The surface covered by this binder was a largely hydrophobic stretch of β-strands, with the helices and loops around it, on the F subunit of a vacuolar H+-transporting two-sector ATPase from Gammaproteobacteria. The binder was a helical miniprotein of 84 residues. All structures and binding effects here were computed rather than measured, and they may be mistaken.

Target sequence: MSIPHYIGDADTAAALRLAGVQVYVPGEDEDAEALFQQRLAETDFLLLGTAFARRLPPQTLKAALQAGQPLVAVIPDVLGREDFIGESVRLRRELGWGSTT

Starting binder: MSEREKKFLELFEKLIKKYGLKRAERYREMFEFILKESDRKKQRAWLAILGEFMINELIEGGKSEKEIEKFRKEFEKIVEKILQ

The two are predicted to dock like this:
Amino acid sequence: MSIPHYIGDADTAAALRLAGVQVYVPGEDEDAEALFQQRLAETDFLLLGTAFARRLPPQTLKAALQAGQPLVAVIPDVLGREDFIGESVRLRRELGWGSTT
Amino acid sequence: MSEREKKFLELFEKLIKKYGLKRAERYREMFEFILKESDRKKQRAWLAILGEFMINELIEGGKSEKEIEKFRKEFEKIVEKILQ
Repeated sequence: MSIPHYIGDADTAAALRLAGVQVYVPGEDEDAEALFQQRLAETDFLLLGTAFARRLPPQTLKAALQAGQPLVAVIPDVLGREDFIGESVRLRRELGWGSTT
Repeated sequence: MSEREKKFLELFEKLIKKYGLKRAERYREMFEFILKESDRKKQRAWLAILGEFMINELIEGGKSEKEIEKFRKEFEKIVEKILQ
């Protein structure tokens, strides 16, 4: 099993690094899609912070979440928030994915 | 594998089957790896990470927020038992 990678904010990255996750805190000027594709190639398990996920083209993110190889998930900021589960549900709804009827 | 670990794996497999998770083999592999971790802080963090991957599949599969929340609570019960 490969080590999970995380792309997102510094606070969440610091906590995940202590757990042994490989972490990346991109600058606002970095090419988000290029970094995302690089990390997809380097791990079987990729975690994205919600702020970073919003920087990706919606179709790119949707395809990755649906592919299942590697596994991709959007996570909330687990250190800065009390409500940390469900952020990916909110993001998908804001972007109009998943439960369109 | 210990008798305790076998019971947790059985609970996990029942949960996966109950919710129809299709990427079950990947989640099982990660769960078995996590059960071997001796550092409780790491174990807790990796269980949370595993939970996020499974919730992602439920969202992709069009499950309701209520069903996802029910899944989350059921998985958290297993997590609490592991960490006791």

In the starting model, helix 3 of the binder laid I49 and F53 on the target's strands and W46 against target M1 and P4. Helix 2 and a nearby loop met the area around target F45 and L71, while binder I55, I59, E65 and R72 reached the segment from target I85 to R93. Each mutant carried one replacement in the working design, meaning the best design up to that point, and was compared with it.

Predicted binding by the I49->M mutant surpassed that of the starting design. In helix 3, isoleucine had rested on target L47 alone, whereas methionine kept that contact and also reached target V21. Its longer, flexible side chain probably filled this hydrophobic patch more completely. M49 entered the working design.

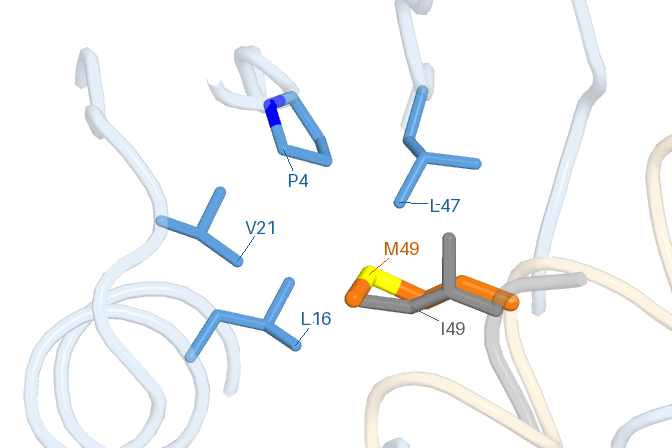
I49->M is shown with the old side chain in gray, the new one in orange, and target P4, L16, V21 and L47 in blue. Here and below, any dashes link polar atoms that lie close in one sampled model; the text follows the consensus of the predictions, so the two can differ.

Basically, A48->G pushed predicted binding neither up nor down. The alanine, in helix 3, had leaned on target F84, and glycine made no lasting contact. That methyl group apparently contributed little, and the working design kept A48.

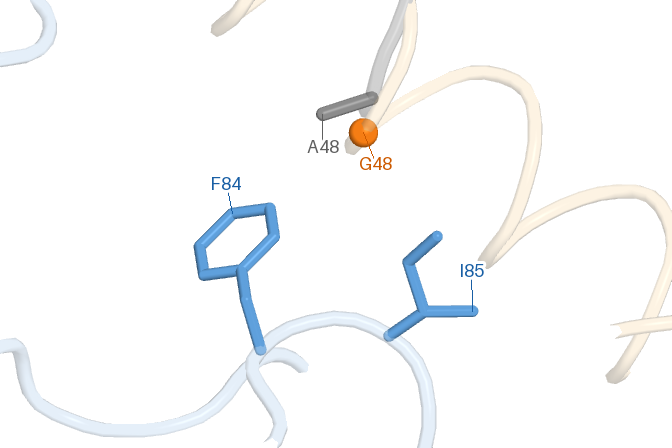
A48->G is shown beside target F84 and I85.

For M49->L, the computed consequence was much worse binding. Leucine held on to target L47 but traded target V21 for P4, and binder R26 lost its hydrogen bond to target Q69. Hydrophobicity alone therefore seemed insufficient here, with the reach of an unbranched chain a likely advantage. M49 stayed.

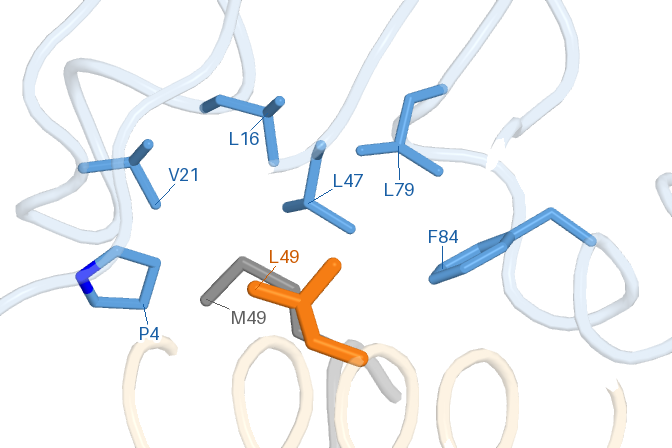
M49->L is shown among target P4, L16, V21 and L47.

The model said E29->P weakened the interface. The glutamate in helix 2 had lain against target M1, and proline had no stable partner. Proline also lacks the amide hydrogen that helical bonding needs, so it may have disturbed the helix. It was not adopted.

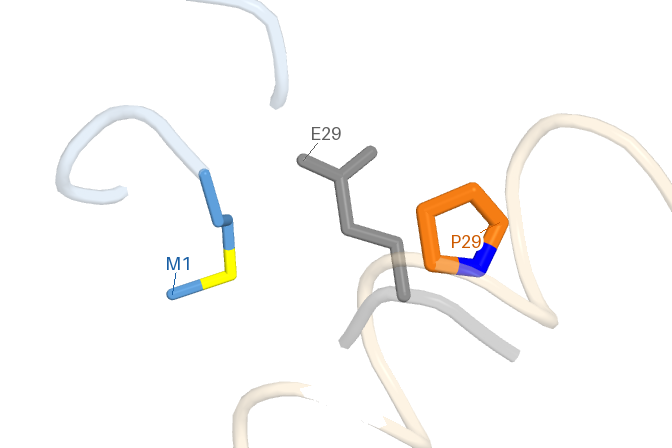
E29->P is shown next to target M1.

Once R26->L was in the sequence, expected affinity was far lower. From helix 2, arginine had hydrogen-bonded to target Q69 and the backbones of target D44 and G68, while resting on target L71. The mutant could not be placed on the target with confidence, plausibly because leucine offered neither a charge nor a side-chain donor to this polar edge. The working design was unchanged.

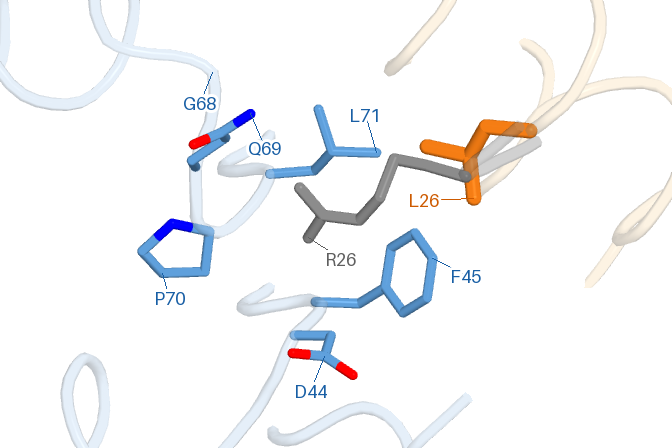
R26->L is shown with target D44, G68, Q69 and L71.

Modelled binding by the A45->G mutant trailed far behind that of the working design. This helix 3 alanine had only grazed target A19 and L79, yet the mutant yielded no reliable complex. Such light contacts did not explain the loss, though glycine may have loosened the helix. A45 was retained.

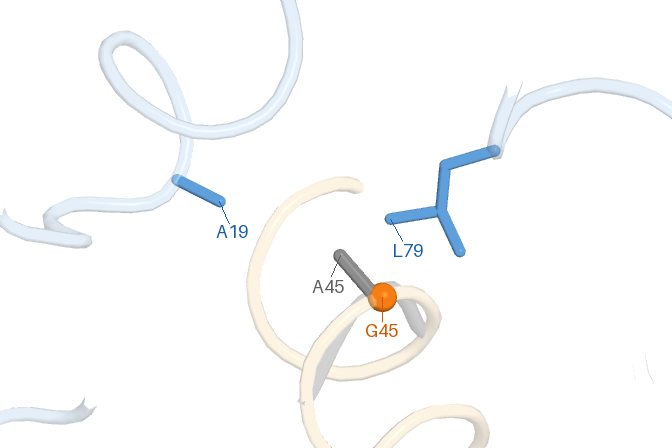
A45->G is overlaid on the earlier design's pose, near target A19 and L79.

In essence, E52->V pushed predicted binding downward. The helix 3 glutamate had touched target I75, F84 and I85 and hydrogen-bonded to the I85 backbone, while valine kept only I75. New packing appeared elsewhere, but binder N56 and E60 lost hydrogen bonds and binder E65 lost its salt bridge to target R93. The added packing seemed a poor exchange for these polar links, and E52 stayed.

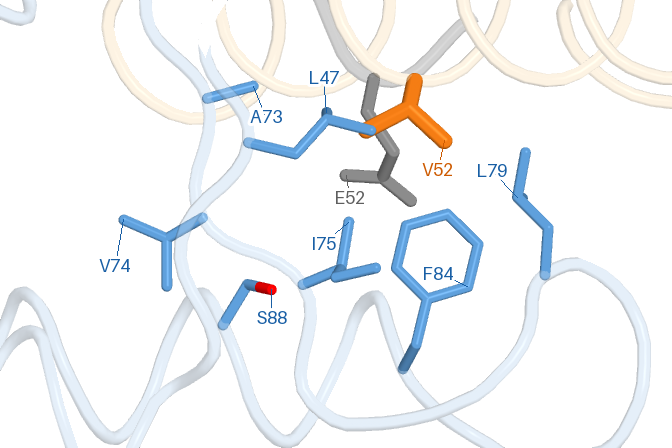
E52->V is shown with target A73, I75, L79 and F84.

The consequence of I59->V was that predicted binding held about level. Isoleucine, further along helix 3, had packed against target V89 and R92, and the shorter valine merely brushed target R92 and G98. Close packing there appeared dispensable, but with no gain the working design kept I59.

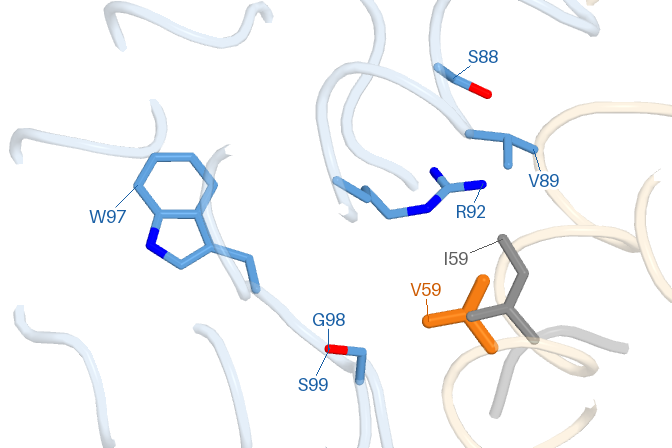
I59->V is shown near target V89, R92 and G98.

According to the model, E52->Q weakened the interface. Glutamine still met target I75 and F84 but lost the backbone hydrogen bond to target I85. The salt bridge from binder E65 to target R93 also went, despite new packing elsewhere on target A73 and I85. Since glutamine is nearly the shape of glutamate, the carboxylate itself probably mattered, and it was kept.

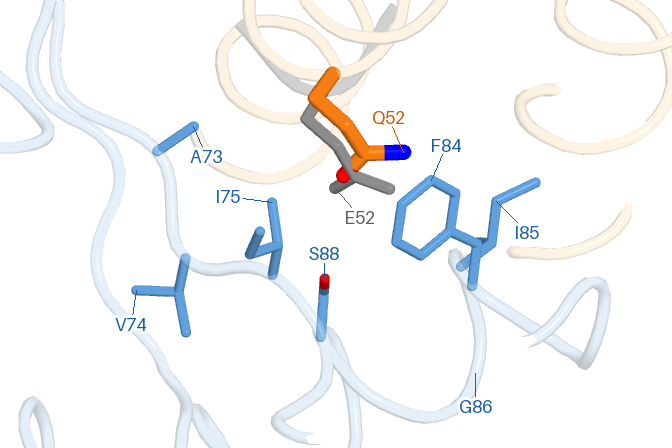
E52->Q is shown with target I75, F84 and I85.

With W46->Y in the sequence, expected affinity was lower. The helix 3 tryptophan had covered target M1 and P4 and hydrogen-bonded to the backbone of target A19. Tyrosine retained only P4, and binder K42 also came away from A19. The smaller ring presumably could not combine the indole's coverage with its donor geometry, so W46 remained.

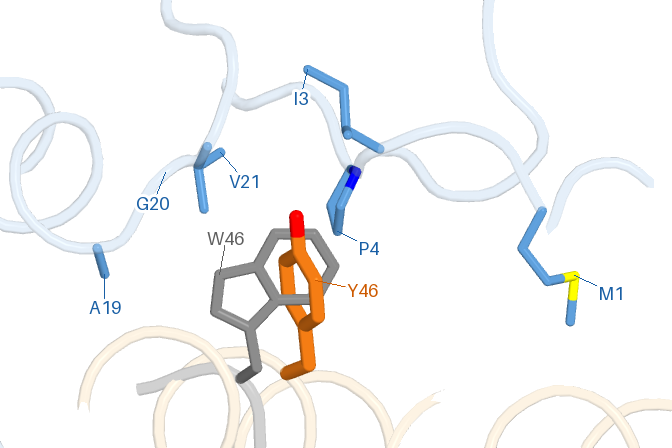
W46->Y is shown beside target M1, P4, A19 and V21.

Predicted binding by the E52->R mutant fell far short of the working design's. No trustworthy arrangement emerged to compare with glutamate's contacts at target I75, F84 and I85. A longer side chain of opposite charge was probably ill suited to a place where glutamate accepted a backbone hydrogen bond. The replacement was dropped.

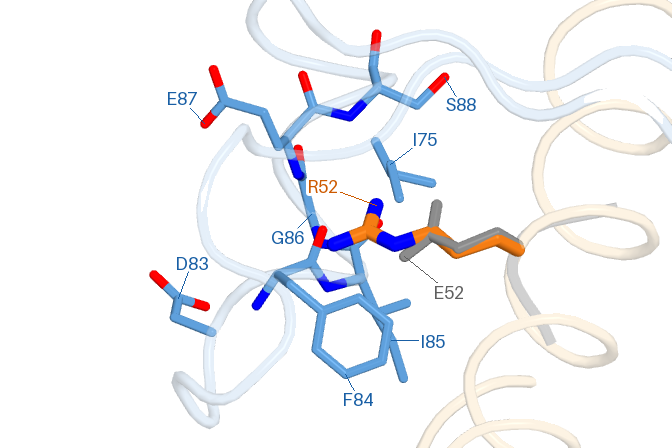
E52->R is overlaid on the earlier design's pose, with target I75, D83, F84 and I85.

M49->Q drove computed binding sharply downward. Methionine had lain against target V21 and L47, whereas the mutant's position on the target was uncertain. Glutamine has a similar reach, so the likely cost was burying a polar amide among hydrocarbon side chains. The working design kept M49.

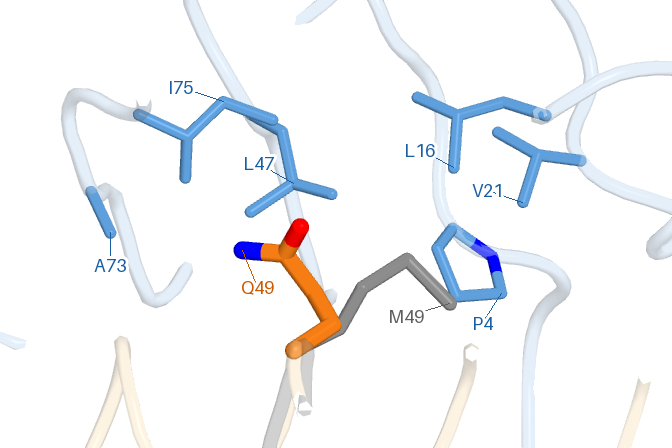
M49->Q is overlaid on the earlier design's pose, among target P4, L16, V21 and L47.

For R26->K, the predicted consequence was improved binding. Lysine gave up arginine's hydrogen bonds but stayed on target L71, and it packed against target D44 and formed a salt bridge with it. That charge pair apparently outweighed the losses, which included the hydrogen bond from binder E60 to target Q66. K26 was carried forward alongside M49.

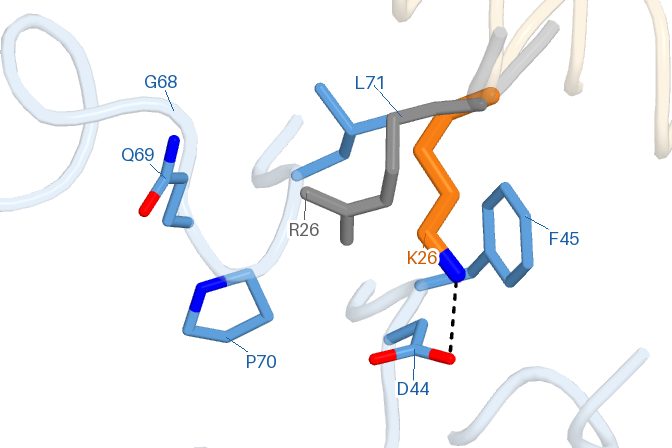
R26->K is shown with target D44, F45, Q69 and L71.

The model said F53->Y greatly weakened the interface. From helix 3, both rings contacted target F45, L46, L47, L71, V72 and A73, and tyrosine even added a hydrogen bond to the L46 backbone. The contacts thus did not account for the result. Burying the hydroxyl may have cost more than that bond repaid, and F53 stayed.

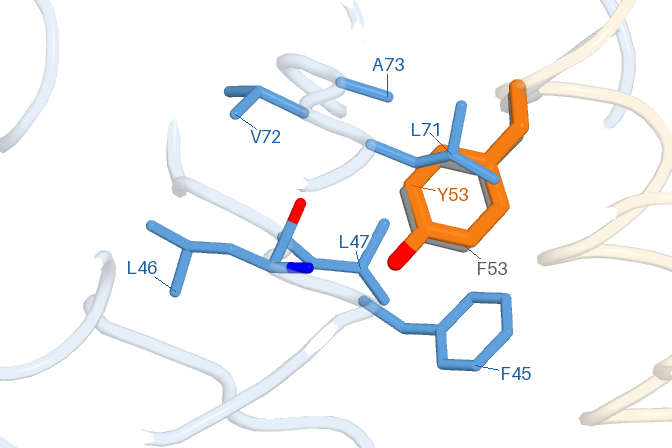
F53->Y is shown against target F45, L46, L47, L71, V72 and A73.

Once K42->A was in place, expected affinity was far lower. The helix 3 lysine had rested on target A19, which alanine scarcely reached, and binder K26 lost its packing on target D44. The long side chain may have steadied this end of the interface, although the contact changes were modest for so large a drop. K42 was retained.

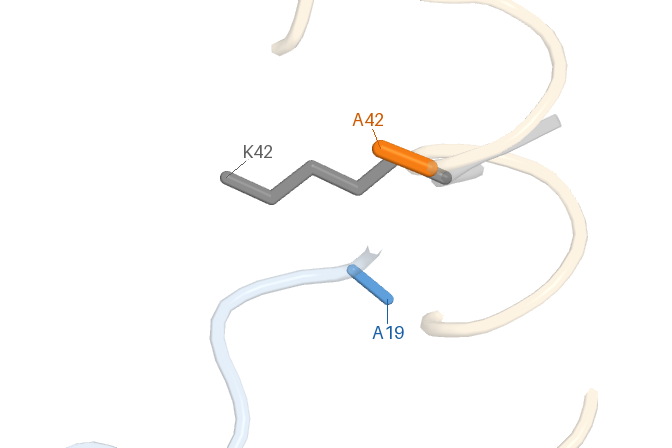
K42->A is shown next to target A19.

Computed binding by the E60->H mutant trailed that of the working design. Glutamate, in helix 3, had touched target L65 and Q66 and formed a salt bridge with target R92, while histidine kept only L65. The binder shifted, and hydrogen bonds from its R23 to the target L65 backbone and from its N56 to target R92 disappeared. Losing the negative charge was a plausible cause, and E60 remained.

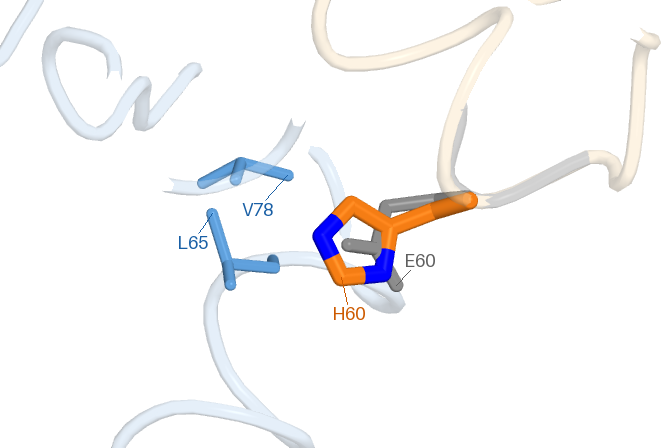
E60->H is shown near target L65 and V78, with the old binder laid onto the new pose.

Basically, F33->M pushed predicted binding downward. Either side chain reached target M1 from helix 2, but in the mutant binder K26 no longer packed on target D44, and binder E29 lost a hydrogen bond to the target M1 backbone. A rigid ring may have seated the helix better than a flexible chain. Methionine was not adopted.

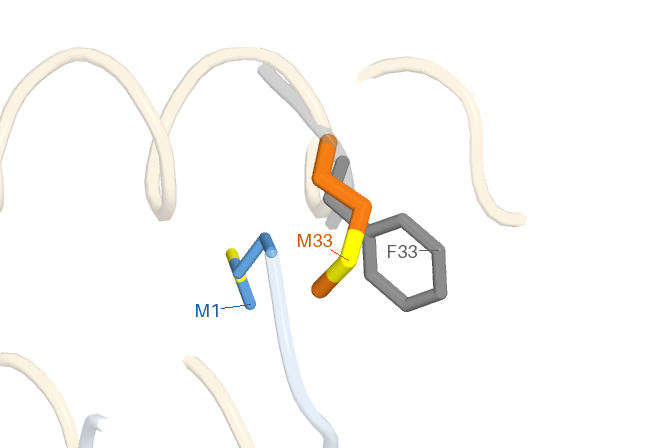
F33->M is shown beside target M1.

In the case of F33->Y, modelled binding improved. Tyrosine preserved the ring's contact with target M1, and binder A45 picked up target E82. No hydrogen bond from the hydroxyl to the target appeared, so the local contacts left the gain unexplained. Y33 joined the working design.

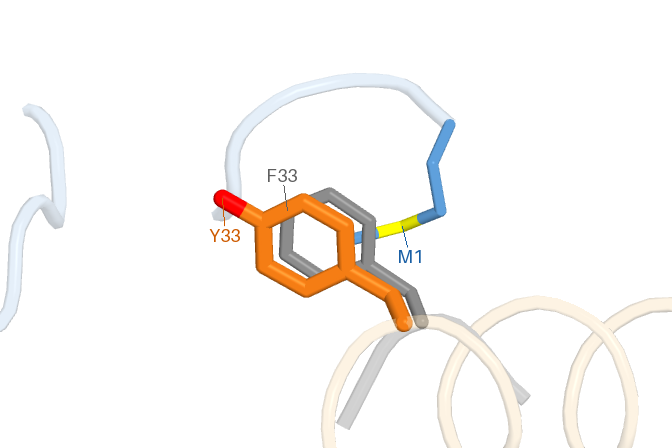
F33->Y is shown beside target M1.

The model said N56->Q strengthened the interface. In helix 3, asparagine had hydrogen-bonded to target R92 and the backbones of target L65 and V72. Glutamine kept the packing on L65, added target A73, and bonded instead to the backbone of target V74. The binder moved, its R44 and A45 leaving target E82 and its A48 leaving target F84. The extra methylene probably allowed a better fit to the strand, and Q56 was kept.

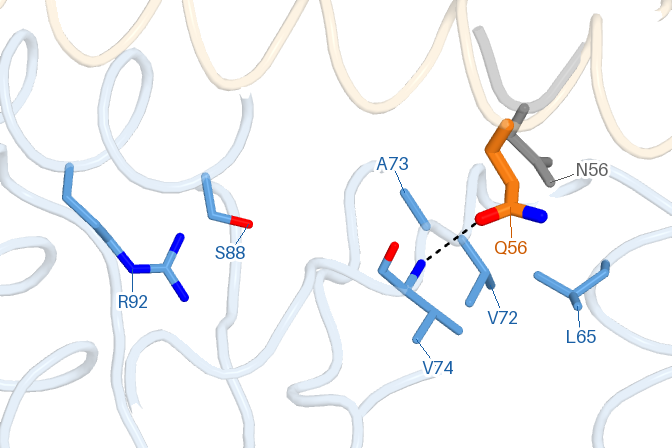
N56->Q is shown with target L65, V72, A73, V74 and R92.

The best design overall was I49->M + R26->K + F33->Y + N56->Q. It was predicted to bind far better than the start, and its interface was modelled with confidence.

Final binder: MSEREKKFLELFEKLIKKYGLKRAEKYREMFEYILKESDRKKQRAWLAMLGEFMIQELIEGGKSEKEIEKFRKEFEKIVEKILQ

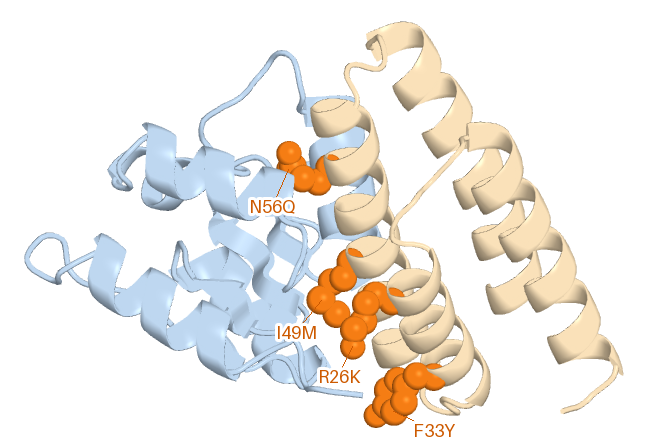
The whole final complex is shown with the target in pale blue, the binder in pale orange, and the side chains that differ from the start as orange spheres.

Taken together, the predictions favored a hydrophobic center on binder helix 3. It comprised phenylalanine at 53 on the target's strands, methionine at 49 reaching target P4, L16, V21 and L47, and tryptophan at 46 covering target M1 and P4 while bonding to the A19 backbone. Around that center they favored lysine at 26 paired with target D44, an aromatic ring at 33 on target M1, preferably tyrosine, and glutamine at 56 bonded to the target V74 backbone. They also favored keeping binder K42, E52 and E60, although these ended with only packing contacts, on target A19, I75 and L65 respectively.

Binder positions 48 and 59 tolerated the smaller residues tried. Elsewhere on the binder, the predictions argued against a hydroxyl at 53, leucine or an amide at 49, a smaller ring at 46, removing the charged side chains at 26, 42, 52 or 60, and helix-weakening residues such as proline at 29 or glycine at 45.